Student: Which surface of the target does this binder cover?

Tutor: The target is a bacterial pyridoxamine 5'-phosphate oxidase family protein. The 67-residue helical minibinder lies across one of its helices and the neighbouring strands and loops. Every structure and outcome we discuss is computed, not measured.

Student: Here is the target: MPELLDREAILREAVELARTQHGGALATMHAEDGTPYLTFVLFHLRDDGTVLFASAARSQHARNIAATPEVSFLVDNREVIRKDWTAFDRLVIEGRAVEVPARDQRHELYLRELGAKDRLTAHFISRGELYCIIPRRIVLMKGIDGGRHVADFGGAE

And the starting binder: PSVSDFKTFEEMFAYAAEQFDKFTEEDIKEVDKQLDDYVEENPDLDILQQFQAMVMIIVIYVEVKYN

This is the structural model for those sequences.
Amino acid sequence: MPELLDREAILREAVELARTQHGGALATMHAEDGTPYLTFVLFHLRDDGTVLFASAARSQHARNIAATPEVSFLVDNREVIRKDWTAFDRLVIEGRAVEVPARDQRHELYLRELGAKDRLTAHFISRGELYCIIPRRIVLMKGIDGGRHVADFGGAE
Amino acid sequence: PSVSDFKTFEEMFAYAAEQFDKFTEEDIKEVDKQLDDYVEENPDLDILQQFQAMVMIIVIYVEVKYN
Repeated sequence: MPELLDREAILREAVELARTQHGGALATMHAEDGTPYLTFVLFHLRDDGTVLFASAARSQHARNIAATPEVSFLVDNREVIRKDWTAFDRLVIEGRAVEVPARDQRHELYLRELGAKDRLTAHFISRGELYCIIPRRIVLMKGIDGGRHVADFGGAE
Repeated sequence: PSVSDFKTFEEMFAYAAEQFDKFTEEDIKEVDKQLDDYVEENPDLDILQQFQAMVMIIVIYVEVKYN
């Protein structure tokens, strides 16, 4: 049986995985009818499990989040795994998406963290809306045999 | 260099990012306007397609304006 990771270890490994990836799949509910909606977002995973991402100008998922802030986010290590499908790690972060508008004290810090790789990317992101996902639950699935590891953050914060 | 001179998007992006670091506020405003126009004319673009468009717009802008 694979050894279960504690919350701190799950976060550390999630951040290591995320550091190798440019983007992931954001799941939201259509504002109009509550059906599932998926989109690809560029992202940054903070050490505390908060996901940062930006929406392009006037996106469907921004409307969806405004109506239903509960979201799910998937990323895996496909950018660094070549032909070994048994080594795919998968990370799911479930939580609440919250806009971080320009007047928010965190906006400049989060923008820098999301665009820390270069100024062009930072500018592109700033043209849209900046969000964070406050995690409720993080699930890390390690390859085929490495197990399913769950970090719960509770419902309150 | 023109868009066709790059063998990969990664090479084009690296060039565009380097040029963007040198941009004046007027350069940025013009590129933003061109991207806004492009997005309005192409409403189904996702974030990656819009990013690709911005990179291409910068390369073309530099070619036209500064070469």

In binder helix 1, Glu10 has no steady target contact. Does the Glu10 to Asp variant outperform the start?

Tutor: No, they are predicted to perform alike. The shorter acid finds no steady partner either. The start remains the parent, our best design so far.

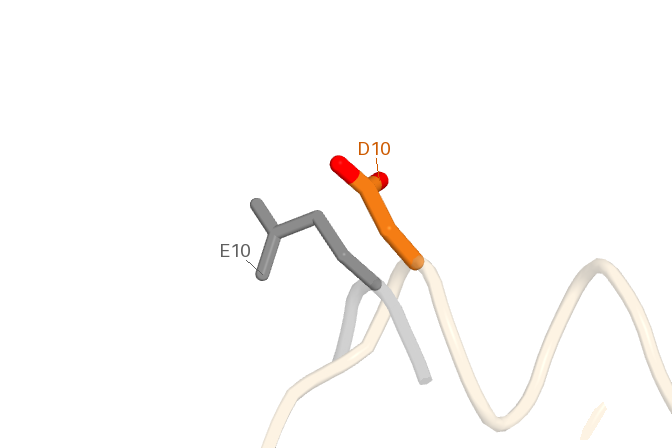
Glu10 to Asp, with the old side chain gray and the new orange; target residues, otherwise blue, are too distant to appear. Here and below, any dashes link polar atoms that lie close in one sampled model; only those that persist from model to model count as bonds in the text.

Student: In helix 3, Ile47 touches target Ala54 and Phe124, and Leu48 touches target Phe40 and Leu42. Do Ile47 to Thr and Leu48 to Tyr make the binder stickier?

Tutor: Yes, it is predicted to be stickier, and becomes the parent. Thr47 keeps only Phe124, while Tyr48 keeps both partners and forms a backbone-to-backbone hydrogen bond with Phe40. The pair may seat the helix better against that strand.

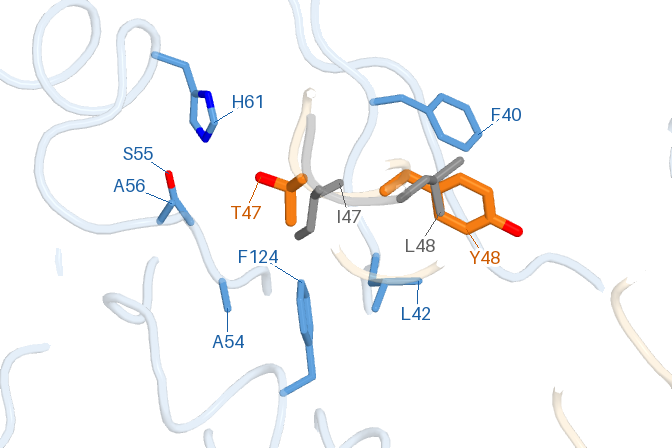
Ile47 to Thr and Leu48 to Tyr, near target Phe40, Leu42, Ala54 and Phe124.

Student: Ala17 in helix 1 touches target Asp118 and Leu120. Asp32 in helix 2 hydrogen-bonds to target His123 and forms a salt bridge with Arg127. Would Ala17 to Phe with Asp32 to Gln make the binder better?

Tutor: Probably not; it looks far worse. Phe17 additionally reaches target His22, and Gln32 keeps the hydrogen bond but loses the salt bridge. Lost charge, added bulk or both could be responsible.

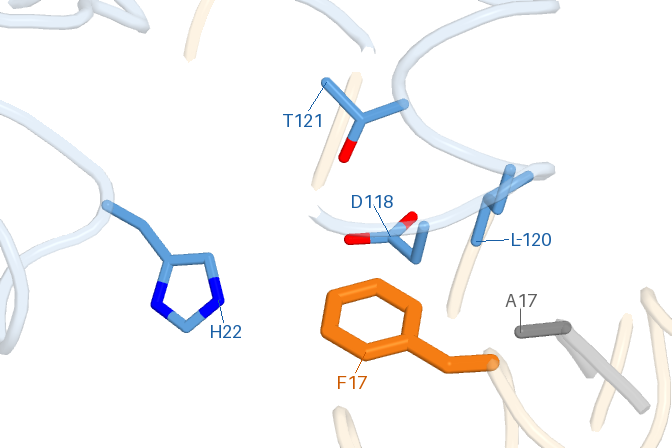
Ala17 to Phe, near target His22, Asp118 and Leu120.

Student: Tyr48 rests on target Phe40 and Leu42. Does the Tyr48 to Lys variant outperform the parent?

Tutor: No, it is predicted to underperform. Lysine still touches Phe40 but loses Leu42 and the backbone hydrogen bond. A flexible, charged chain probably covers this hydrophobic patch less well than a ring.

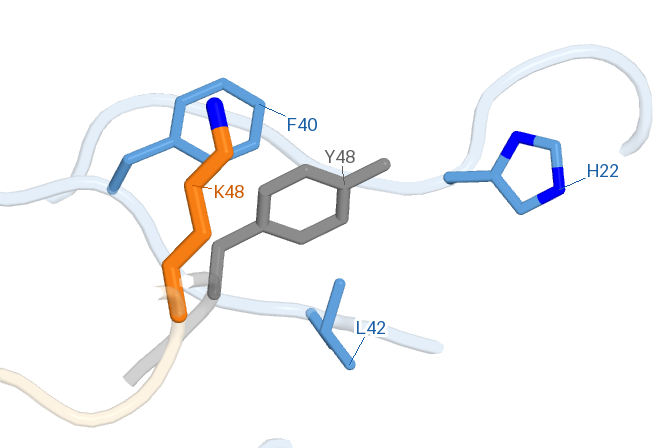
Tyr48 to Lys, beside target His22, Phe40 and Leu42.

Student: In this parent, Glu10 lies near the like-charged target Glu79, and Met54 in helix 3 touches target His123 and Phe124. Do Glu10 to Asp and Met54 to Tyr make it stickier?

Tutor: Yes, stickier by prediction, and both carry forward. Asp10 grazes target His22, while Tyr54 lies against target Leu120 and Phe124. Since Asp10 alone made little difference earlier, the ring's broad hydrophobic face is the likelier cause, though relieving repulsion may also help.

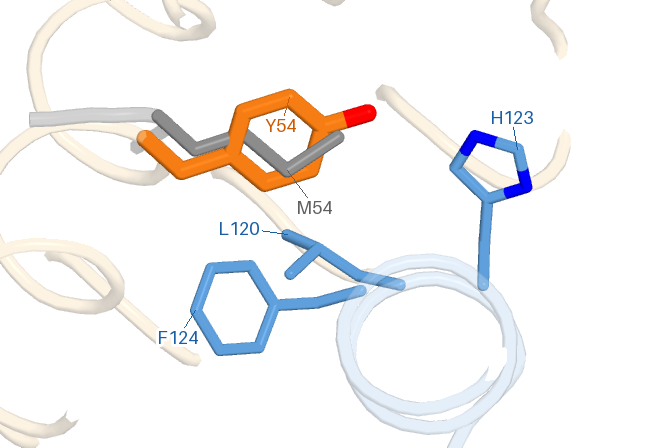
Met54 to Tyr, beside target Leu120, His123 and Phe124.

Student: Asp32 still engages target His123 and Arg127. Would Asp32 to Arg improve the binder?

Tutor: Probably not; it looks far worse. The prediction cannot place this variant reliably, so its contacts are unknown. Reversing the charge presumably turns attraction to Arg127 into repulsion.

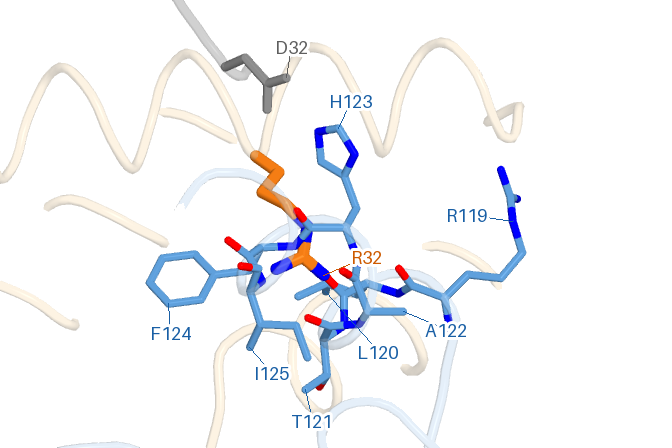
Asp32 to Arg, laid onto the parent's pose near target His123 and Phe124.

Student: Asp44, in a binder loop, makes no lasting target contact. Does the Asp44 to Gly variant outperform the parent?

Tutor: No, their computed performance is alike, so the parent stays. Glycine makes no lasting contact either, which suggests this side chain matters little to the interface.

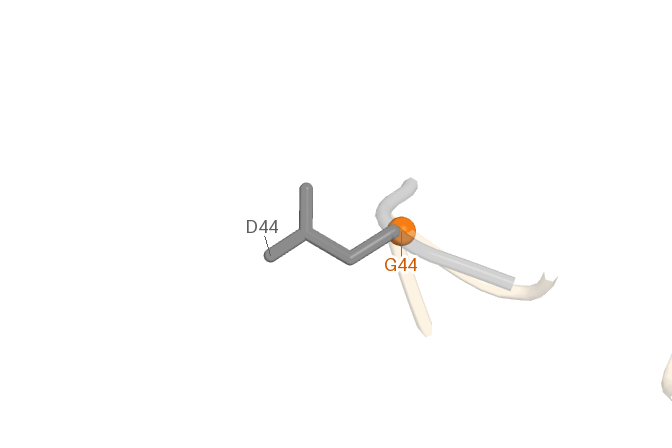
Asp44 to Gly, with no target residue near enough to draw.

Student: Asp10 brushes target His22, and Ala17 sits against target Asp118 and Leu120. Do Asp10 to Phe and Ala17 to Glu make the binder stickier?

Tutor: No, it is expected to be less sticky. Phe10 finds no steady partner, and Glu17 loses Leu120 while bringing negative charge close to Asp118. Repulsion is plausible, though the two mutations' effects cannot be separated.

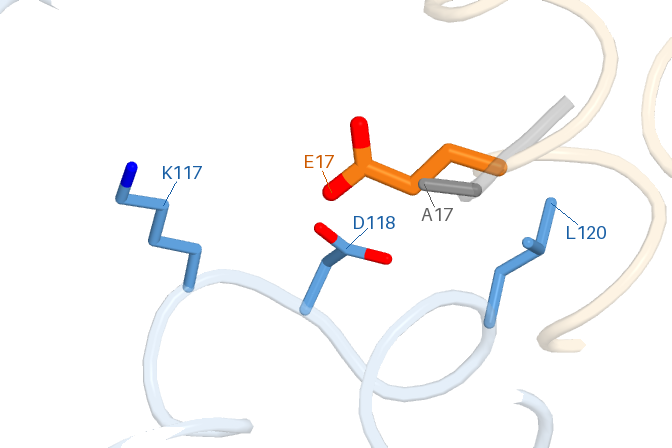
Ala17 to Glu, near target Lys117, Asp118 and Leu120.

Student: Phe51 in helix 3 nestles among target Leu42, Leu120, Thr121 and Phe124. Would Phe51 to Asn make the binder better?

Tutor: Probably not; the prediction is far worse. Asn51 retains only Leu42 and Phe124. A small polar amide probably underfills this largely hydrophobic space between the target's strand and helix.

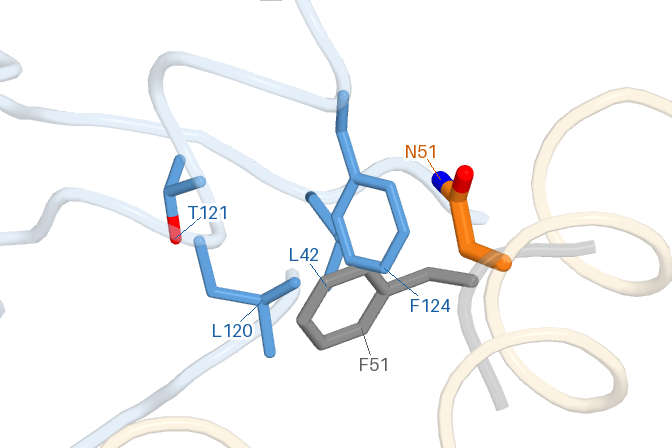
Phe51 to Asn, among target Leu42, Leu120, Thr121 and Phe124.

Student: Asp46, in the loop before helix 3, leans on target Phe40. Does the Asp46 to Thr variant outperform the parent?

Tutor: No, they perform alike in the predictions, and Asp46 stays. Threonine also leans on Phe40, so that contact apparently needs no charge.

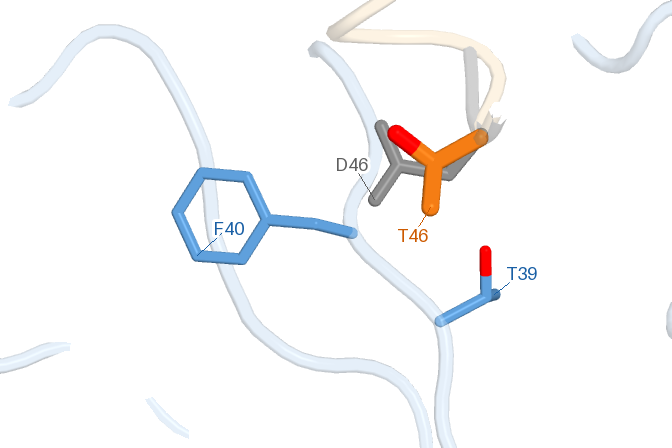
Asp46 to Thr, beside target Thr39 and Phe40.

Student: Asp32 pairs with target His123 and Arg127, while Tyr54 covers target Leu120 and Phe124. Do Asp32 to Tyr and Tyr54 to Ser make the binder stickier?

Tutor: No, it is predicted to be far less sticky. Tyr32 touches His123, Phe124 and Arg127, without the hydrogen bond or salt bridge, and Ser54 scarcely reaches the old partners. Losing polar pairing and losing hydrophobic cover may both contribute.

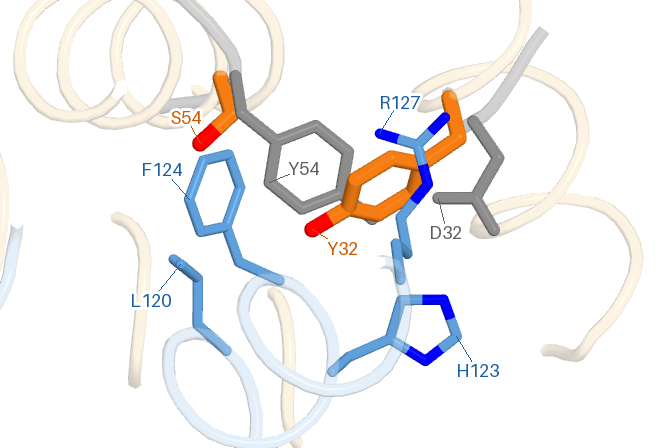
Asp32 to Tyr and Tyr54 to Ser, near target Leu120, His123, Phe124 and Arg127.

Student: Phe51 spans target Leu42, Leu120, Thr121 and Phe124, and Val55, a turn along helix 3, touches Leu120. Would Phe51 to Ile with Val55 to Ile be better?

Tutor: Probably not; it looks worse. Ile51 loses Thr121, Ile55 only skims Leu120, and binder Asp32 loses its salt bridge. Both replacements are hydrophobic, so shape seems to matter too, though either could be at fault.

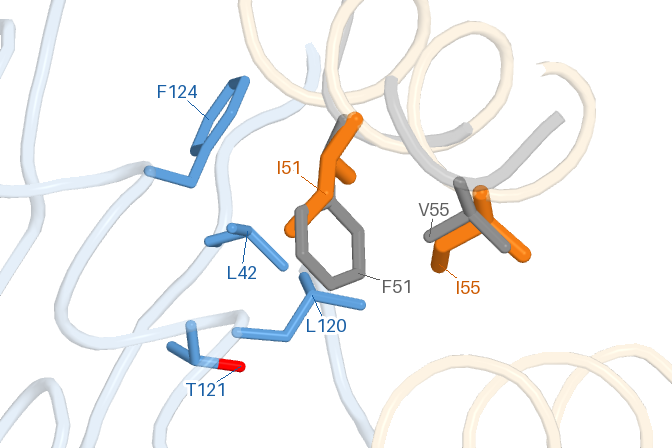
Phe51 to Ile and Val55 to Ile, among target Leu42, Leu120, Thr121 and Phe124.

Student: Phe20 in helix 1 touches target Arg119, Leu120 and His123, with a backbone hydrogen bond to Arg119. Tyr48 meets target His22, Gly23, Phe40 and Leu42. Does Phe20 to Ile with Tyr48 to Lys outperform the parent?

Tutor: No, it is predicted to underperform by a wide margin. No dependable bound arrangement emerges, so contacts cannot explain it. Lys48 was already unfavorable alone, and removing the Phe20 ring may add to the cost.

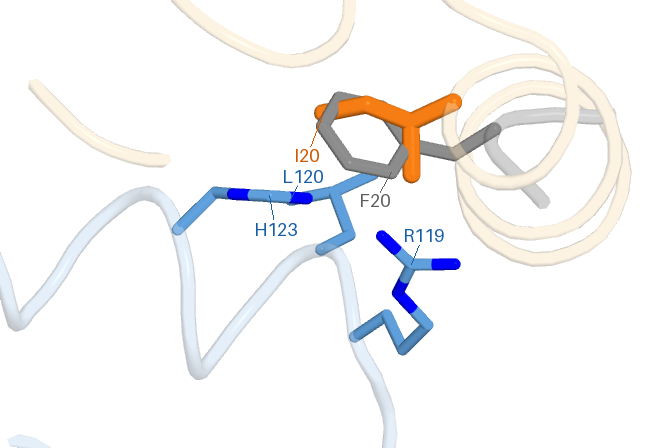
Phe20 to Ile, near target Arg119, Leu120 and His123.

Student: Phe13 in helix 1 lies against target Asp118. Does Phe13 to Leu make the binder stickier?

Tutor: Yes, it is modelled as stickier, and becomes the parent. Leu13 touches target Leu120 instead. A hydrophobic side chain probably gains more beside another leucine than beside an acid.

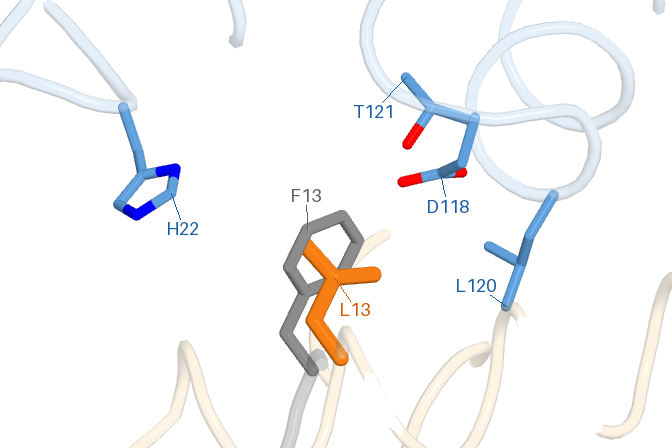
Phe13 to Leu, near target His22, Asp118 and Leu120.

Student: Phe20 still covers target Arg119, Leu120 and His123, and Thr47 touches target Val41 and Phe124. Would Phe20 to Gln with Thr47 to Leu improve things?

Tutor: Probably not; it looks far worse. Gln20 keeps only Leu120, while Leu47 trades Val41 for target Ala54. Losing the ring's broad cover is a plausible cause, but Leu47 may share the blame.

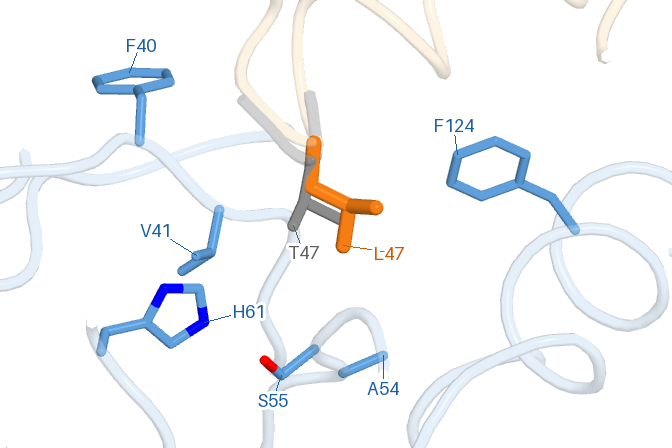
Thr47 to Leu, near target Val41, Ala54 and Phe124.

Student: Asp21 in helix 1 forms a salt bridge with target Arg119, and Asp46 touches target Phe40. Does Asp21 to Ser with Asp46 to Glu outperform the parent?

Tutor: No, predicted binding is alike, and neither is kept. A backbone hydrogen bond to Arg119 replaces the bridge, and Glu46 hydrogen-bonds to target Tyr37 and Thr39. Binder Tyr48 loses its backbone bond, so gains and losses may cancel.

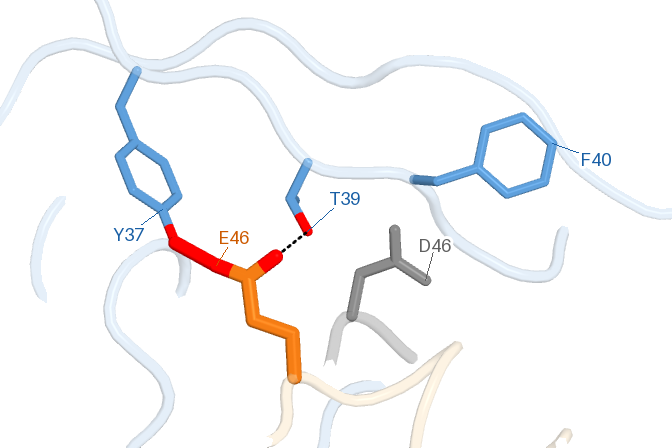
Asp46 to Glu, beside target Tyr37, Thr39 and Phe40.

Student: Ile58 in helix 3 touches target Leu120, which Phe20 covers along with Arg119 and His123. Do Phe20 to Leu and Ile58 to Trp make the binder stickier?

Tutor: No, less sticky by prediction. Leu20 no longer reaches target His123, and Trp58 gains no partner for its bulk. Shorter reach at one position or crowding at the other could explain it.

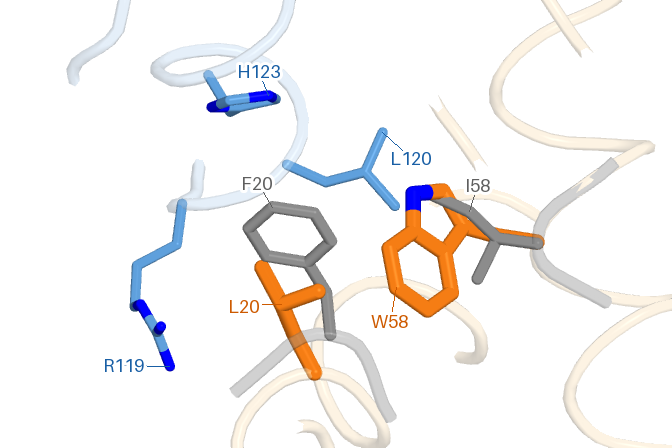
Phe20 to Leu and Ile58 to Trp, near target Arg119, Leu120 and His123.

Student: Asp46 meets target Phe40, and Phe51 meets target Leu42, Leu120, Thr121 and Phe124. Would Asp46 to Met with Phe51 to Tyr make the binder better?

Tutor: Probably not; it looks about unchanged, so the parent stays. Met46 adds target Thr39, and Tyr51 loses Leu120 but hydrogen-bonds to Thr121. Keeping an aromatic ring probably preserves most of the fit.

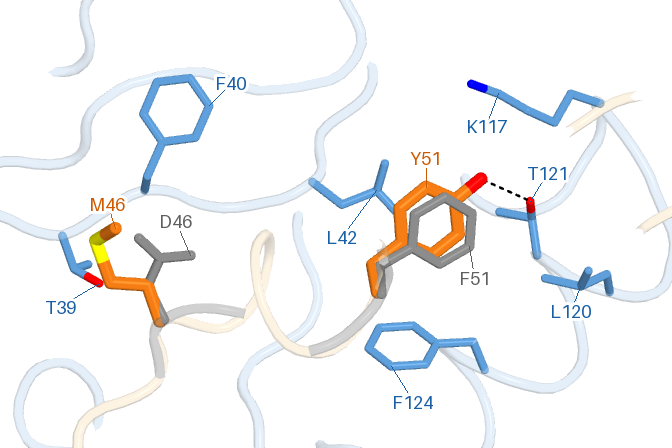
Phe51 to Tyr and Asp46 to Met, near target Thr39, Phe40, Leu42, Thr121 and Phe124.

Student: Which design comes out best overall?

Tutor: The one carrying Glu10 to Asp, Phe13 to Leu, Ile47 to Thr, Leu48 to Tyr and Met54 to Tyr. It is predicted to bind far better than the start, with a confidently modelled interface.

Its sequence is: PSVSDFKTFDEMLAYAAEQFDKFTEEDIKEVDKQLDDYVEENPDLDTYQQFQAYVMIIVIYVEVKYN

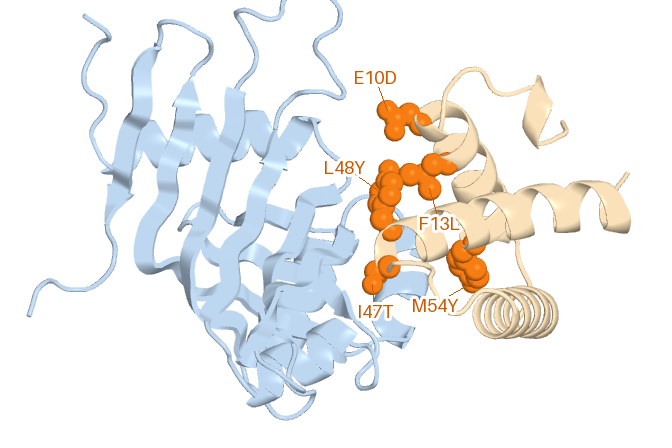
The whole final complex, with the target pale blue, the binder pale orange and the side chains that differ from the start as orange spheres.

Student: What does this target want from a binder?

Tutor: The predictions favor hydrophobic cover around target Leu120 and Phe124. On the binder, that means an aromatic ring at 51, leucine over phenylalanine at 13, and probably rings at 20 and 54, although those two change only alongside other mutations. They also favor Thr47 together with Tyr48, which covers target Phe40 and Leu42 and bonds to the strand's backbone. Beside this packing, they favor aspartate at binder position 32, facing target His123 and Arg127; every variant replacing it looks far worse.

The predictions argue against arginine at 32, lysine at 48 and a small polar residue at 51. Less certainly, they discourage bulk or negative charge at 17, next to target Asp118. Binder loop positions 44 and 46 appear tolerant, with no clear gain from the replacements seen here.